Interviewer: The target is a DUF2187 domain-containing protein from Ligilactobacillus apodemi: MDKMEKRKVRRTEEKFEVSAEGKPYVKGTHVEFTYKRHKFTGIIEKQLRNSAIIVFDPEFADSYIALELKQRIVISYAKMKIIVA

The starting antibody Fv, numbered sequentially along each chain, is: VH: QVQLPESGPRLVKPSETLSLTCSVSGEPVLSFRADWTWIRQHPGKGLEWIGNIFFTGVAIYSPSLKTRLTISIDTSKNQFYLRLNSATAADTAVYYCARGLLKVGSDDLIYYKITVWGQGTTVTVSS VL: DIVMTQSPLSLPVTPGEPASISCRSSQSFLYPNAIRYIDWYLQKPGQSPQLLIYLLSNRASGVPDRFSGSGSGTYFTLKISRVEAEDVGVYYCMQDPRALSTFGQGTKVEIK

Designer: Every structure and effect described here is a computed prediction, not a measurement.

Interviewer: True or false: with serine in place of heavy Thr56 and valine in place of heavy Ile60, the variant binds less tightly than the starting design.

Designer: True, it is predicted to bind less tightly, so the parent stays. Heavy Thr56 rests against target Gln71, which serine, a methyl group smaller, hardly reaches. Heavy Val60 only grazes target Leu67. The lost packing may matter, but the pose also shifts and neither mutation is isolated.

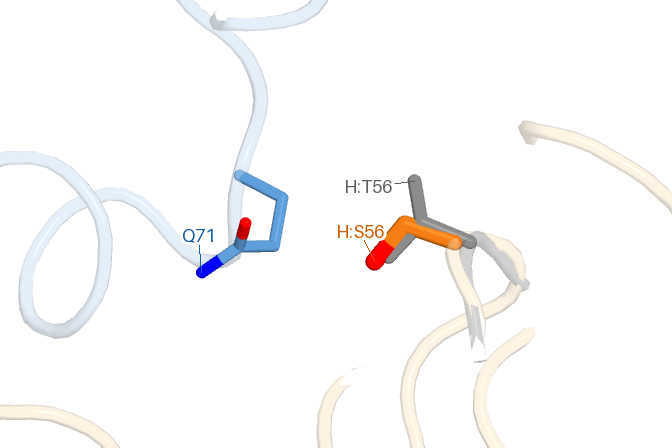
Serine in place of heavy Thr56 near target Gln71, with the old side chain gray, the new one orange and the target blue. The close-ups each come from a single predicted structure, whose polar contacts are dashed; some don't hold up in repeat predictions, and the text doesn't count them.

Interviewer: Which way does affinity move with serine in place of heavy Asp35 and glutamate in place of heavy Asp108?

Designer: Sharply downward, by prediction. In the parent, heavy Asp35 forms a salt bridge with target Arg72, while heavy Asp108 hydrogen-bonds to target Ser51 and lies against Leu48 and Val74. Serine removes a charge and glutamate lengthens a side chain, but the variant has no reliable pose to show which matters.

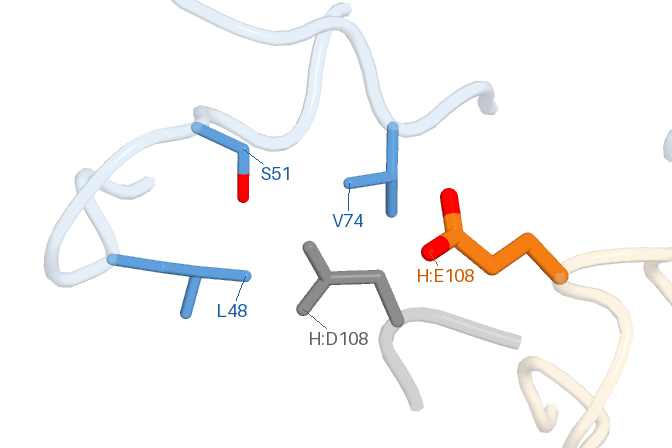
Glutamate in place of heavy Asp108, overlaid on the parent's pose with target Leu48, Ser51 and Val74.

Interviewer: Suppose glutamines go in place of heavy Arg33 and heavy Phe54. Is that an upgrade?

Designer: No, a large predicted downgrade. Heavy position 33 loses its salt bridge with target Glu13. Heavy Gln54 still meets target Lys70 and Gln71, adding hydrogen bonds to Gln71 and the Leu67 backbone, and the shifted pose brings other new contacts. These apparently cannot make up for losing the charge, the aromatic ring or both.

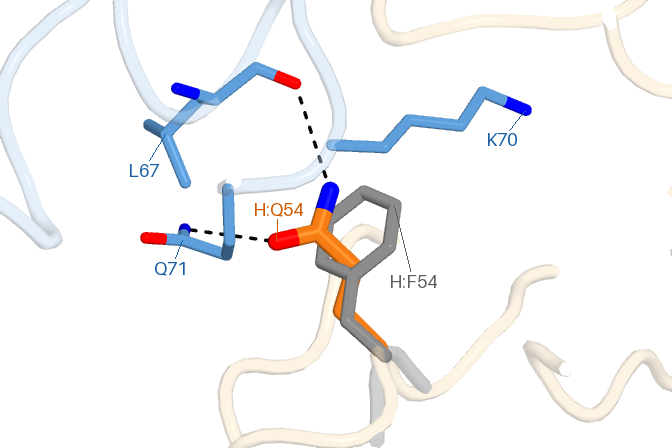
Glutamine in place of heavy Phe54, with target Leu67, Lys70 and Gln71.

Interviewer: With phenylalanine in place of heavy Tyr112, does the antibody hold on any differently?

Designer: Yes, it is predicted to hold on better, and this variant becomes the parent. The tyrosine in CDR-H3 lies against target Lys70, whereas phenylalanine reaches both Lys70 and Arg72. Dropping the hydroxyl may let the ring settle against their long hydrocarbon stems. The pose adjusts, and heavy Thr56 gains a hydrogen bond to target Gln71.

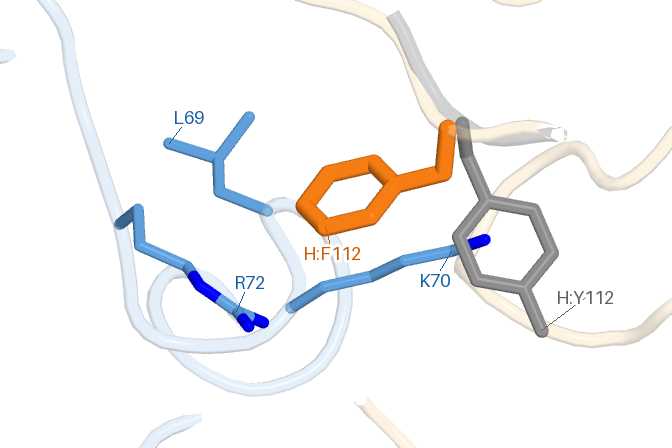
Phenylalanine in place of heavy Tyr112, with target Leu69, Lys70 and Arg72.

Interviewer: Is a variant with methionine in place of heavy Ile114 and phenylalanine in place of light Pro97 stronger or weaker than the parent?

Designer: Stronger in the prediction, so both mutations carry forward. Neither position, in CDR-H3 and CDR-L3 respectively, touches the target consistently before or after. The pose shifts, but direct contacts don't explain the gain.

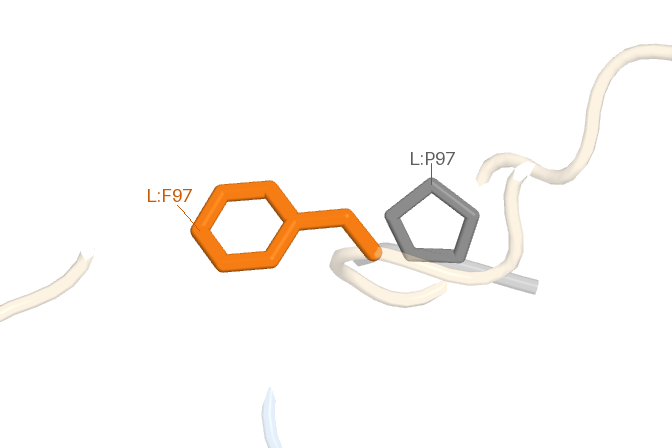
Phenylalanine in place of light Pro97, with no target residue close enough to draw.

Interviewer: True or false: isoleucine in place of heavy Leu30, with aspartates in place of heavy Gly100 and light Tyr31, loosens binding.

Designer: False; predicted binding is tighter, and all three join the parent. Heavy Asp100 makes a salt bridge with target Lys70 where glycine had no lasting contact. Light position 31 gives up hydrogen bonds to target Lys36 and Glu68, and heavy position 30 stays out of contact. Elsewhere, heavy Leu102 comes against target Arg72 and light Ala99 against Glu68. The new charge pair is a plausible cause, though it isn't tested alone.

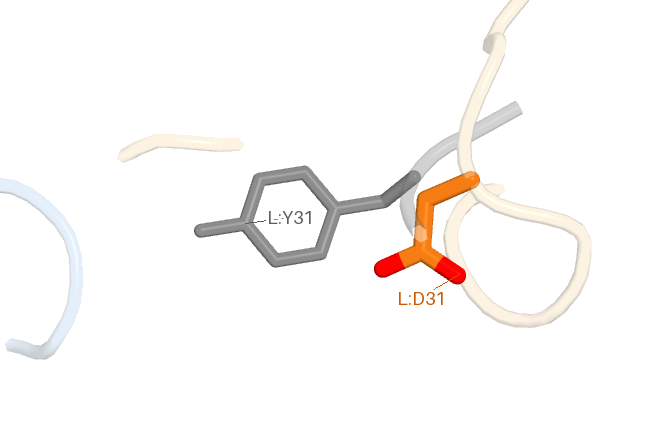
Aspartate in place of light Tyr31, with no target residue within drawing range.

Interviewer: Where does affinity go with serines in place of heavy Ala34 and heavy Phe55?

Designer: Downward; it likely drops. Heavy position 34 just brushes target Arg72 either way. Heavy Phe55, in CDR-H2, covers target Val55 and Arg72, while serine leaves the valine and scarcely meets the arginine. Losing that hydrophobic cover is the likelier explanation.

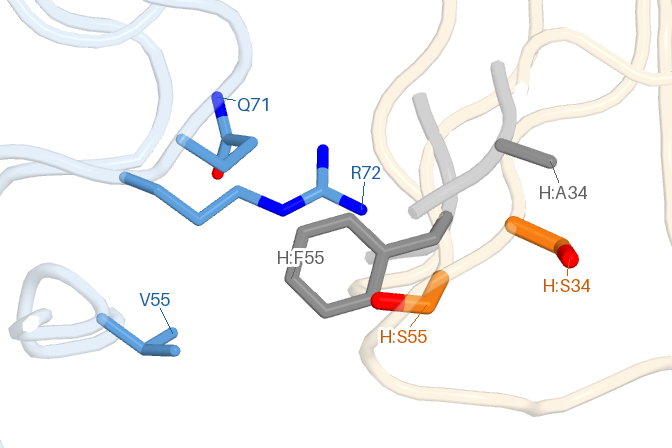
Serines in place of heavy Ala34 and Phe55, with target Val55, Gln71 and Arg72.

Interviewer: Would histidine in place of heavy Phe112 be an upgrade?

Designer: No, the prediction is more of a wash, and phenylalanine stays. Histidine still lies against target Lys70 and trades packing on Arg72 for a hydrogen bond to it, while light Ala99 loses touch with Lys70. A smaller, polar ring seems to serve about as well.

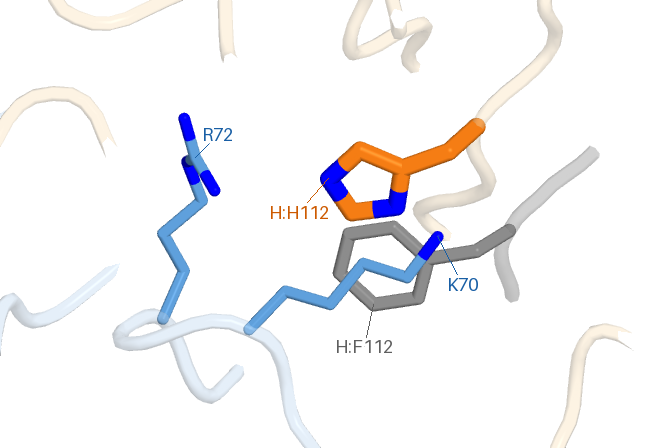
Histidine in place of heavy Phe112, with target Lys70 and Arg72.

Interviewer: Does the grip change with valine in place of heavy Ala34, tyrosine in place of heavy Asp35 and serine in place of light Ala99?

Designer: Yes, it is predicted to weaken greatly. No dependable pose emerges. In the parent, heavy Ala34 skims target Arg72, heavy Asp35 pairs with it, and light Ala99 sits against target Glu68 and Lys70. Both variants that remove the acid at heavy position 35 fare very poorly, which suggests the salt bridge matters, though both carry other mutations.

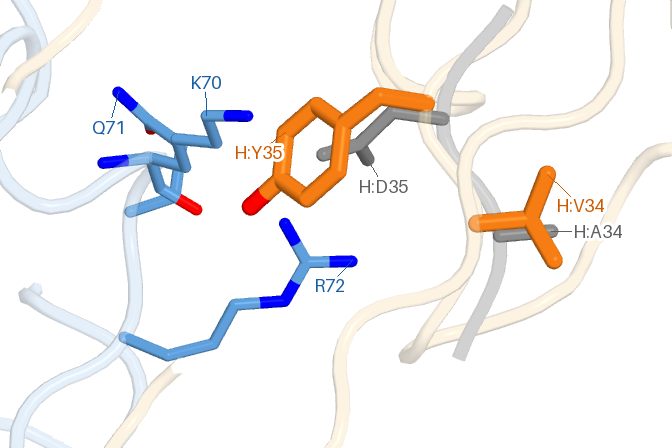
Valine and tyrosine in place of heavy Ala34 and Asp35, overlaid on the parent's pose with target Lys70, Gln71 and Arg72.

Interviewer: Stronger or weaker: glutamate in place of heavy Phe32, valine in place of heavy Gly105 and aspartate in place of heavy Phe112?

Designer: Much weaker, as modelled. Heavy Phe32 spans target Glu45, Ile53, Val55 and Arg72. Glutamate keeps the backbone hydrogen bond to Arg72 but abandons the hydrophobic pair and puts a negative charge beside Glu45. Heavy Asp112 retains only target Lys70, and heavy Val105 makes no regular contact. In the shifted pose, heavy Asp107 gains target Arg49 and Asn50 while heavy Asp108 loses Leu48 and Ser51. Replacing two rings with acids probably costs too much packing.

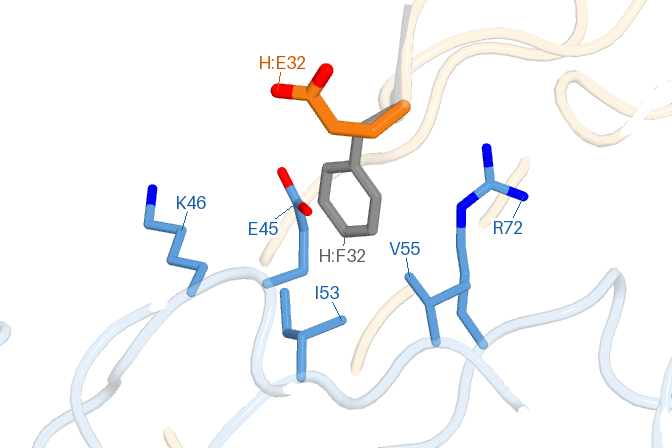
Glutamate in place of heavy Phe32, with target Glu45, Lys46, Ile53, Val55 and Arg72.

Interviewer: True or false: tryptophan in place of heavy Phe55 makes the antibody bind less tightly.

Designer: True, according to the prediction. Tryptophan keeps target Val55 and Arg72 and adds Gln71, but heavy Thr56 loses both its packing and its hydrogen bond there. Heavy Asp108 gains a bond to the target Arg49 backbone, evidently without compensating. The larger ring may displace its neighbor; with the serine result, this suggests phenylalanine is about the size that fits.

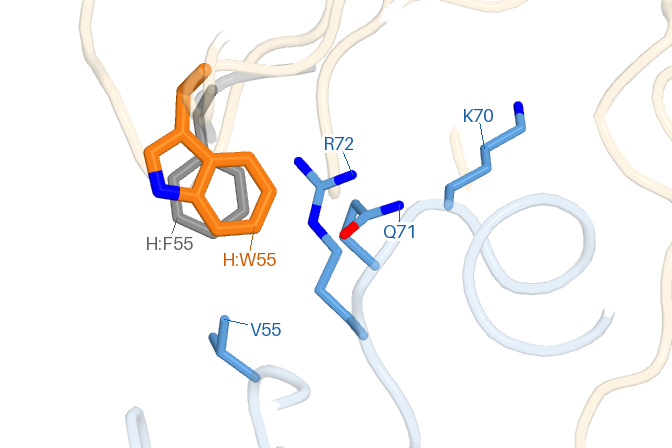
Tryptophan in place of heavy Phe55, with target Val55, Lys70, Gln71 and Arg72.

Interviewer: Predict the direction for glutamate in place of heavy Arg33 and threonine in place of heavy Ala34.

Designer: Neither direction; affinity is likely about unchanged, and the parent stays. In this parent, heavy Arg33 sits near the similarly charged target Lys46. Glutamate removes that repulsion but forms no salt bridge, and as the pose shifts both new residues merely graze target Arg72. The arginine appears dispensable in this setting.

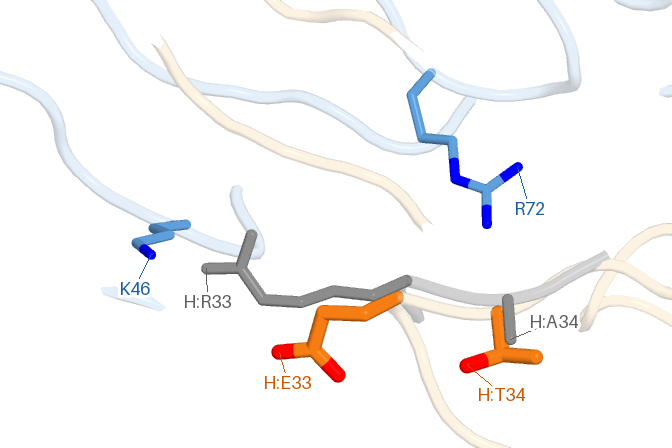
Glutamate and threonine in place of heavy Arg33 and Ala34, with target Lys46 and Arg72.

Interviewer: Suppose asparagine goes in place of light Arg98. An upgrade?

Designer: No, roughly a tie in predicted binding, so arginine remains. The salt bridge to target Glu68, on a helix, disappears, but asparagine still rests against that residue, and heavy Asp108 picks up a hydrogen bond to the target Arg49 backbone. This charge pair seems to add little, or its loss is offset.

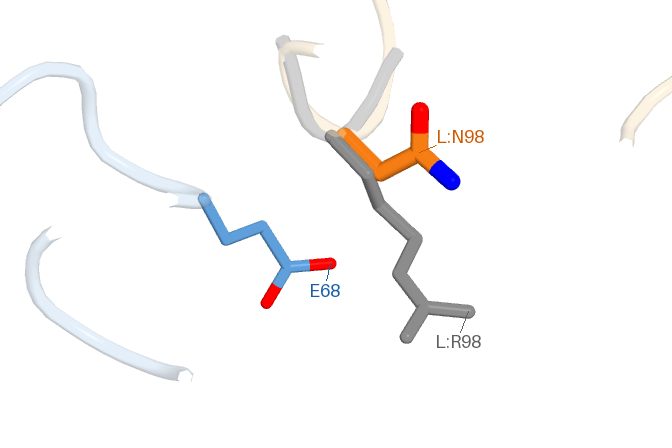
Asparagine in place of light Arg98, with target Glu68.

Interviewer: Does it hold on differently with phenylalanine in place of heavy Ile60 and glutamine in place of light Arg98?

Designer: Yes, its predicted hold weakens. Heavy Phe60 presses on target Leu67, which isoleucine only skims, while light Gln98 leaves target Glu68 and barely reaches Lys70. The pose shifts: heavy Phe32 and Phe55 lose target Val55, and heavy Phe54 moves from Lys70 to Val55 and Arg72. Since asparagine is tolerated at light position 98, the lost charge alone is an unlikely explanation; the rearrangement may contribute.

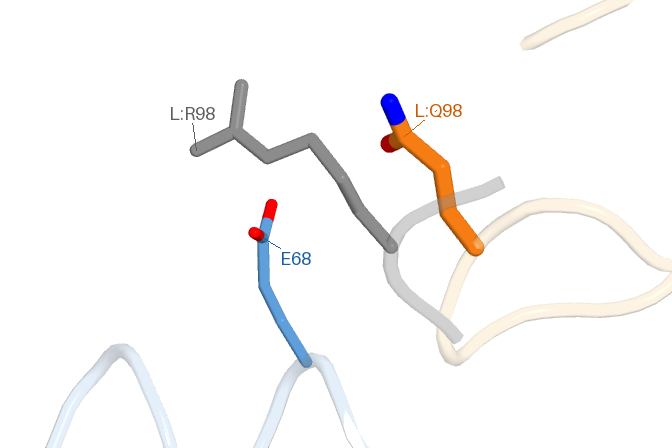
Glutamine in place of light Arg98, with target Glu68.

Interviewer: Are glutamates in place of heavy Asp35 and light Asp96 stronger or weaker than the parent?

Designer: Neither; they are modelled as about on par and aren't kept. Heavy Glu35 preserves the salt bridge with target Arg72 and adds packing against it and Lys70, while light Glu96 loses the aspartate's bridge to Lys70. Heavy Ala34 gains a backbone hydrogen bond to Arg72. The phenylalanines rearrange much as in the previous variant, so that movement isn't necessarily costly. Charge seems to matter more than length at heavy position 35.

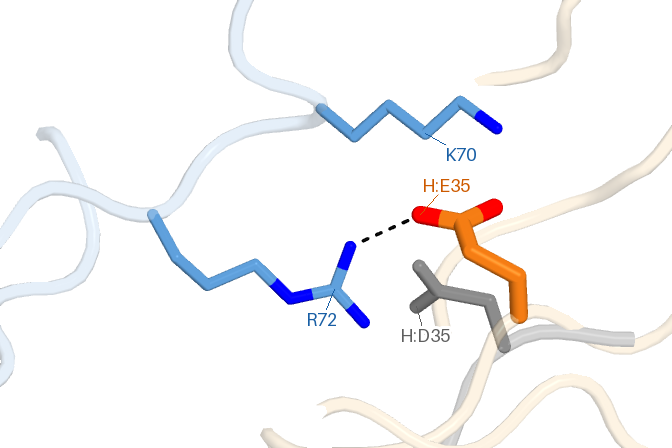
Glutamate in place of heavy Asp35, with target Lys70 and Arg72.

Interviewer: True or false: tyrosine in place of heavy Phe32, glycine in place of heavy Thr56 and tryptophan in place of heavy Val104 weaken binding.

Designer: True, and the predicted loss is large. Heavy Trp104 extends valine's contact with target Leu48 to Glu13, Lys46 and Ile53. But the pose shifts, heavy Tyr32 no longer packs against target Ile53, Val55 or Arg72, heavy Gly56 lets go of Gln71, and light Ala99 leaves Glu68 and Lys70. The added bulk may pull the antibody off established contacts, though the three effects can't be separated.

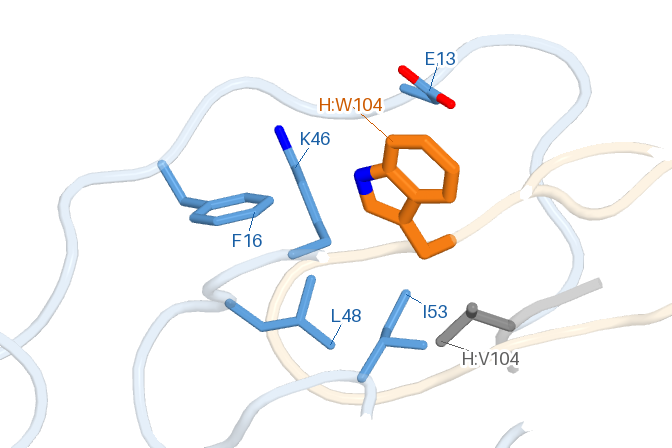
Tryptophan in place of heavy Val104, with target Glu13, Phe16, Lys46, Leu48 and Ile53.

Interviewer: Which way does asparagine in place of heavy Ser31 move affinity?

Designer: Neither way; it is expected to stay about level, and serine remains. Serine only brushes target Arg72 and asparagine has no persistent contact, while light Ala99 slips off target Lys70. This CDR-H1 position appears peripheral.

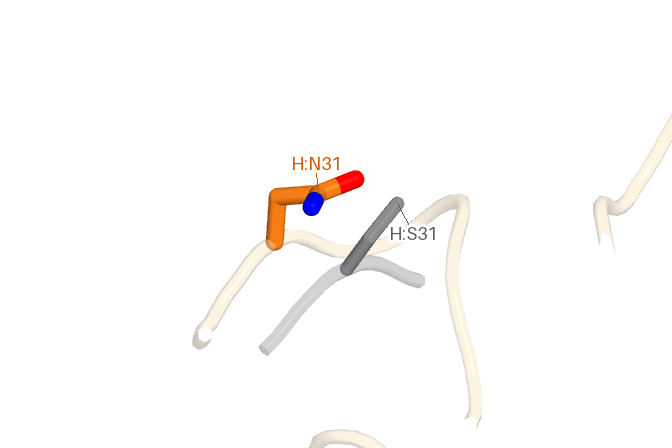
Asparagine in place of heavy Ser31, with no target residue near enough to show.

Interviewer: Which design comes out best overall?

Designer: The one with heavy Ile30, Asp100, Phe112 and Met114 and light Asp31 and Phe97. It is predicted to bind far better than the start, with a confidently modelled interface: VH: QVQLPESGPRLVKPSETLSLTCSVSGEPVISFRADWTWIRQHPGKGLEWIGNIFFTGVAIYSPSLKTRLTISIDTSKNQFYLRLNSATAADTAVYYCARDLLKVGSDDLIYFKMTVWGQGTTVTVSS VL: DIVMTQSPLSLPVTPGEPASISCRSSQSFLDPNAIRYIDWYLQKPGQSPQLLIYLLSNRASGVPDRFSGSGSGTYFTLKISRVEAEDVGVYYCMQDFRALSTFGQGTKVEIK

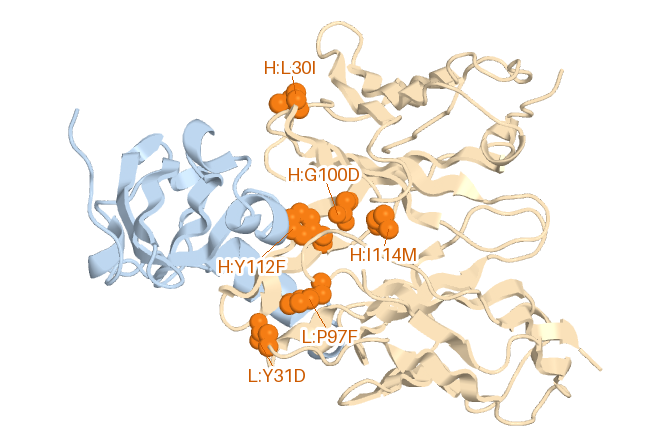
The final complex, with the target pale blue, the antibody pale orange and side chains that differ from the start as orange spheres.

Interviewer: What does this target want from a binder?

Designer: The predictions favor surrounding target Lys70 and Arg72 with acids and rings. Heavy position 35 takes aspartate or glutamate for Arg72, heavy Asp100 and light Asp96 pair with Lys70, and phenylalanine or histidine at heavy position 112 meets both.

They also favor keeping heavy Phe32 and Phe55 over the hydrophobic strand surface around target Val55, with heavy Phe54 and Thr56 at Gln71. Heavy Asp108 at target Ser51 and heavy Ile110 on Ile53 and Val74 extend the modelled interface. Heavy positions 31 and 33 look more forgiving, and light position 98 accepts asparagine.

The things to avoid, judging mostly from combined mutations, are removing the acid at heavy position 35, putting a negative charge beside target Glu45, replacing those phenylalanines with small or polar side chains, and adding bulk that gains contacts at a neighbor's expense.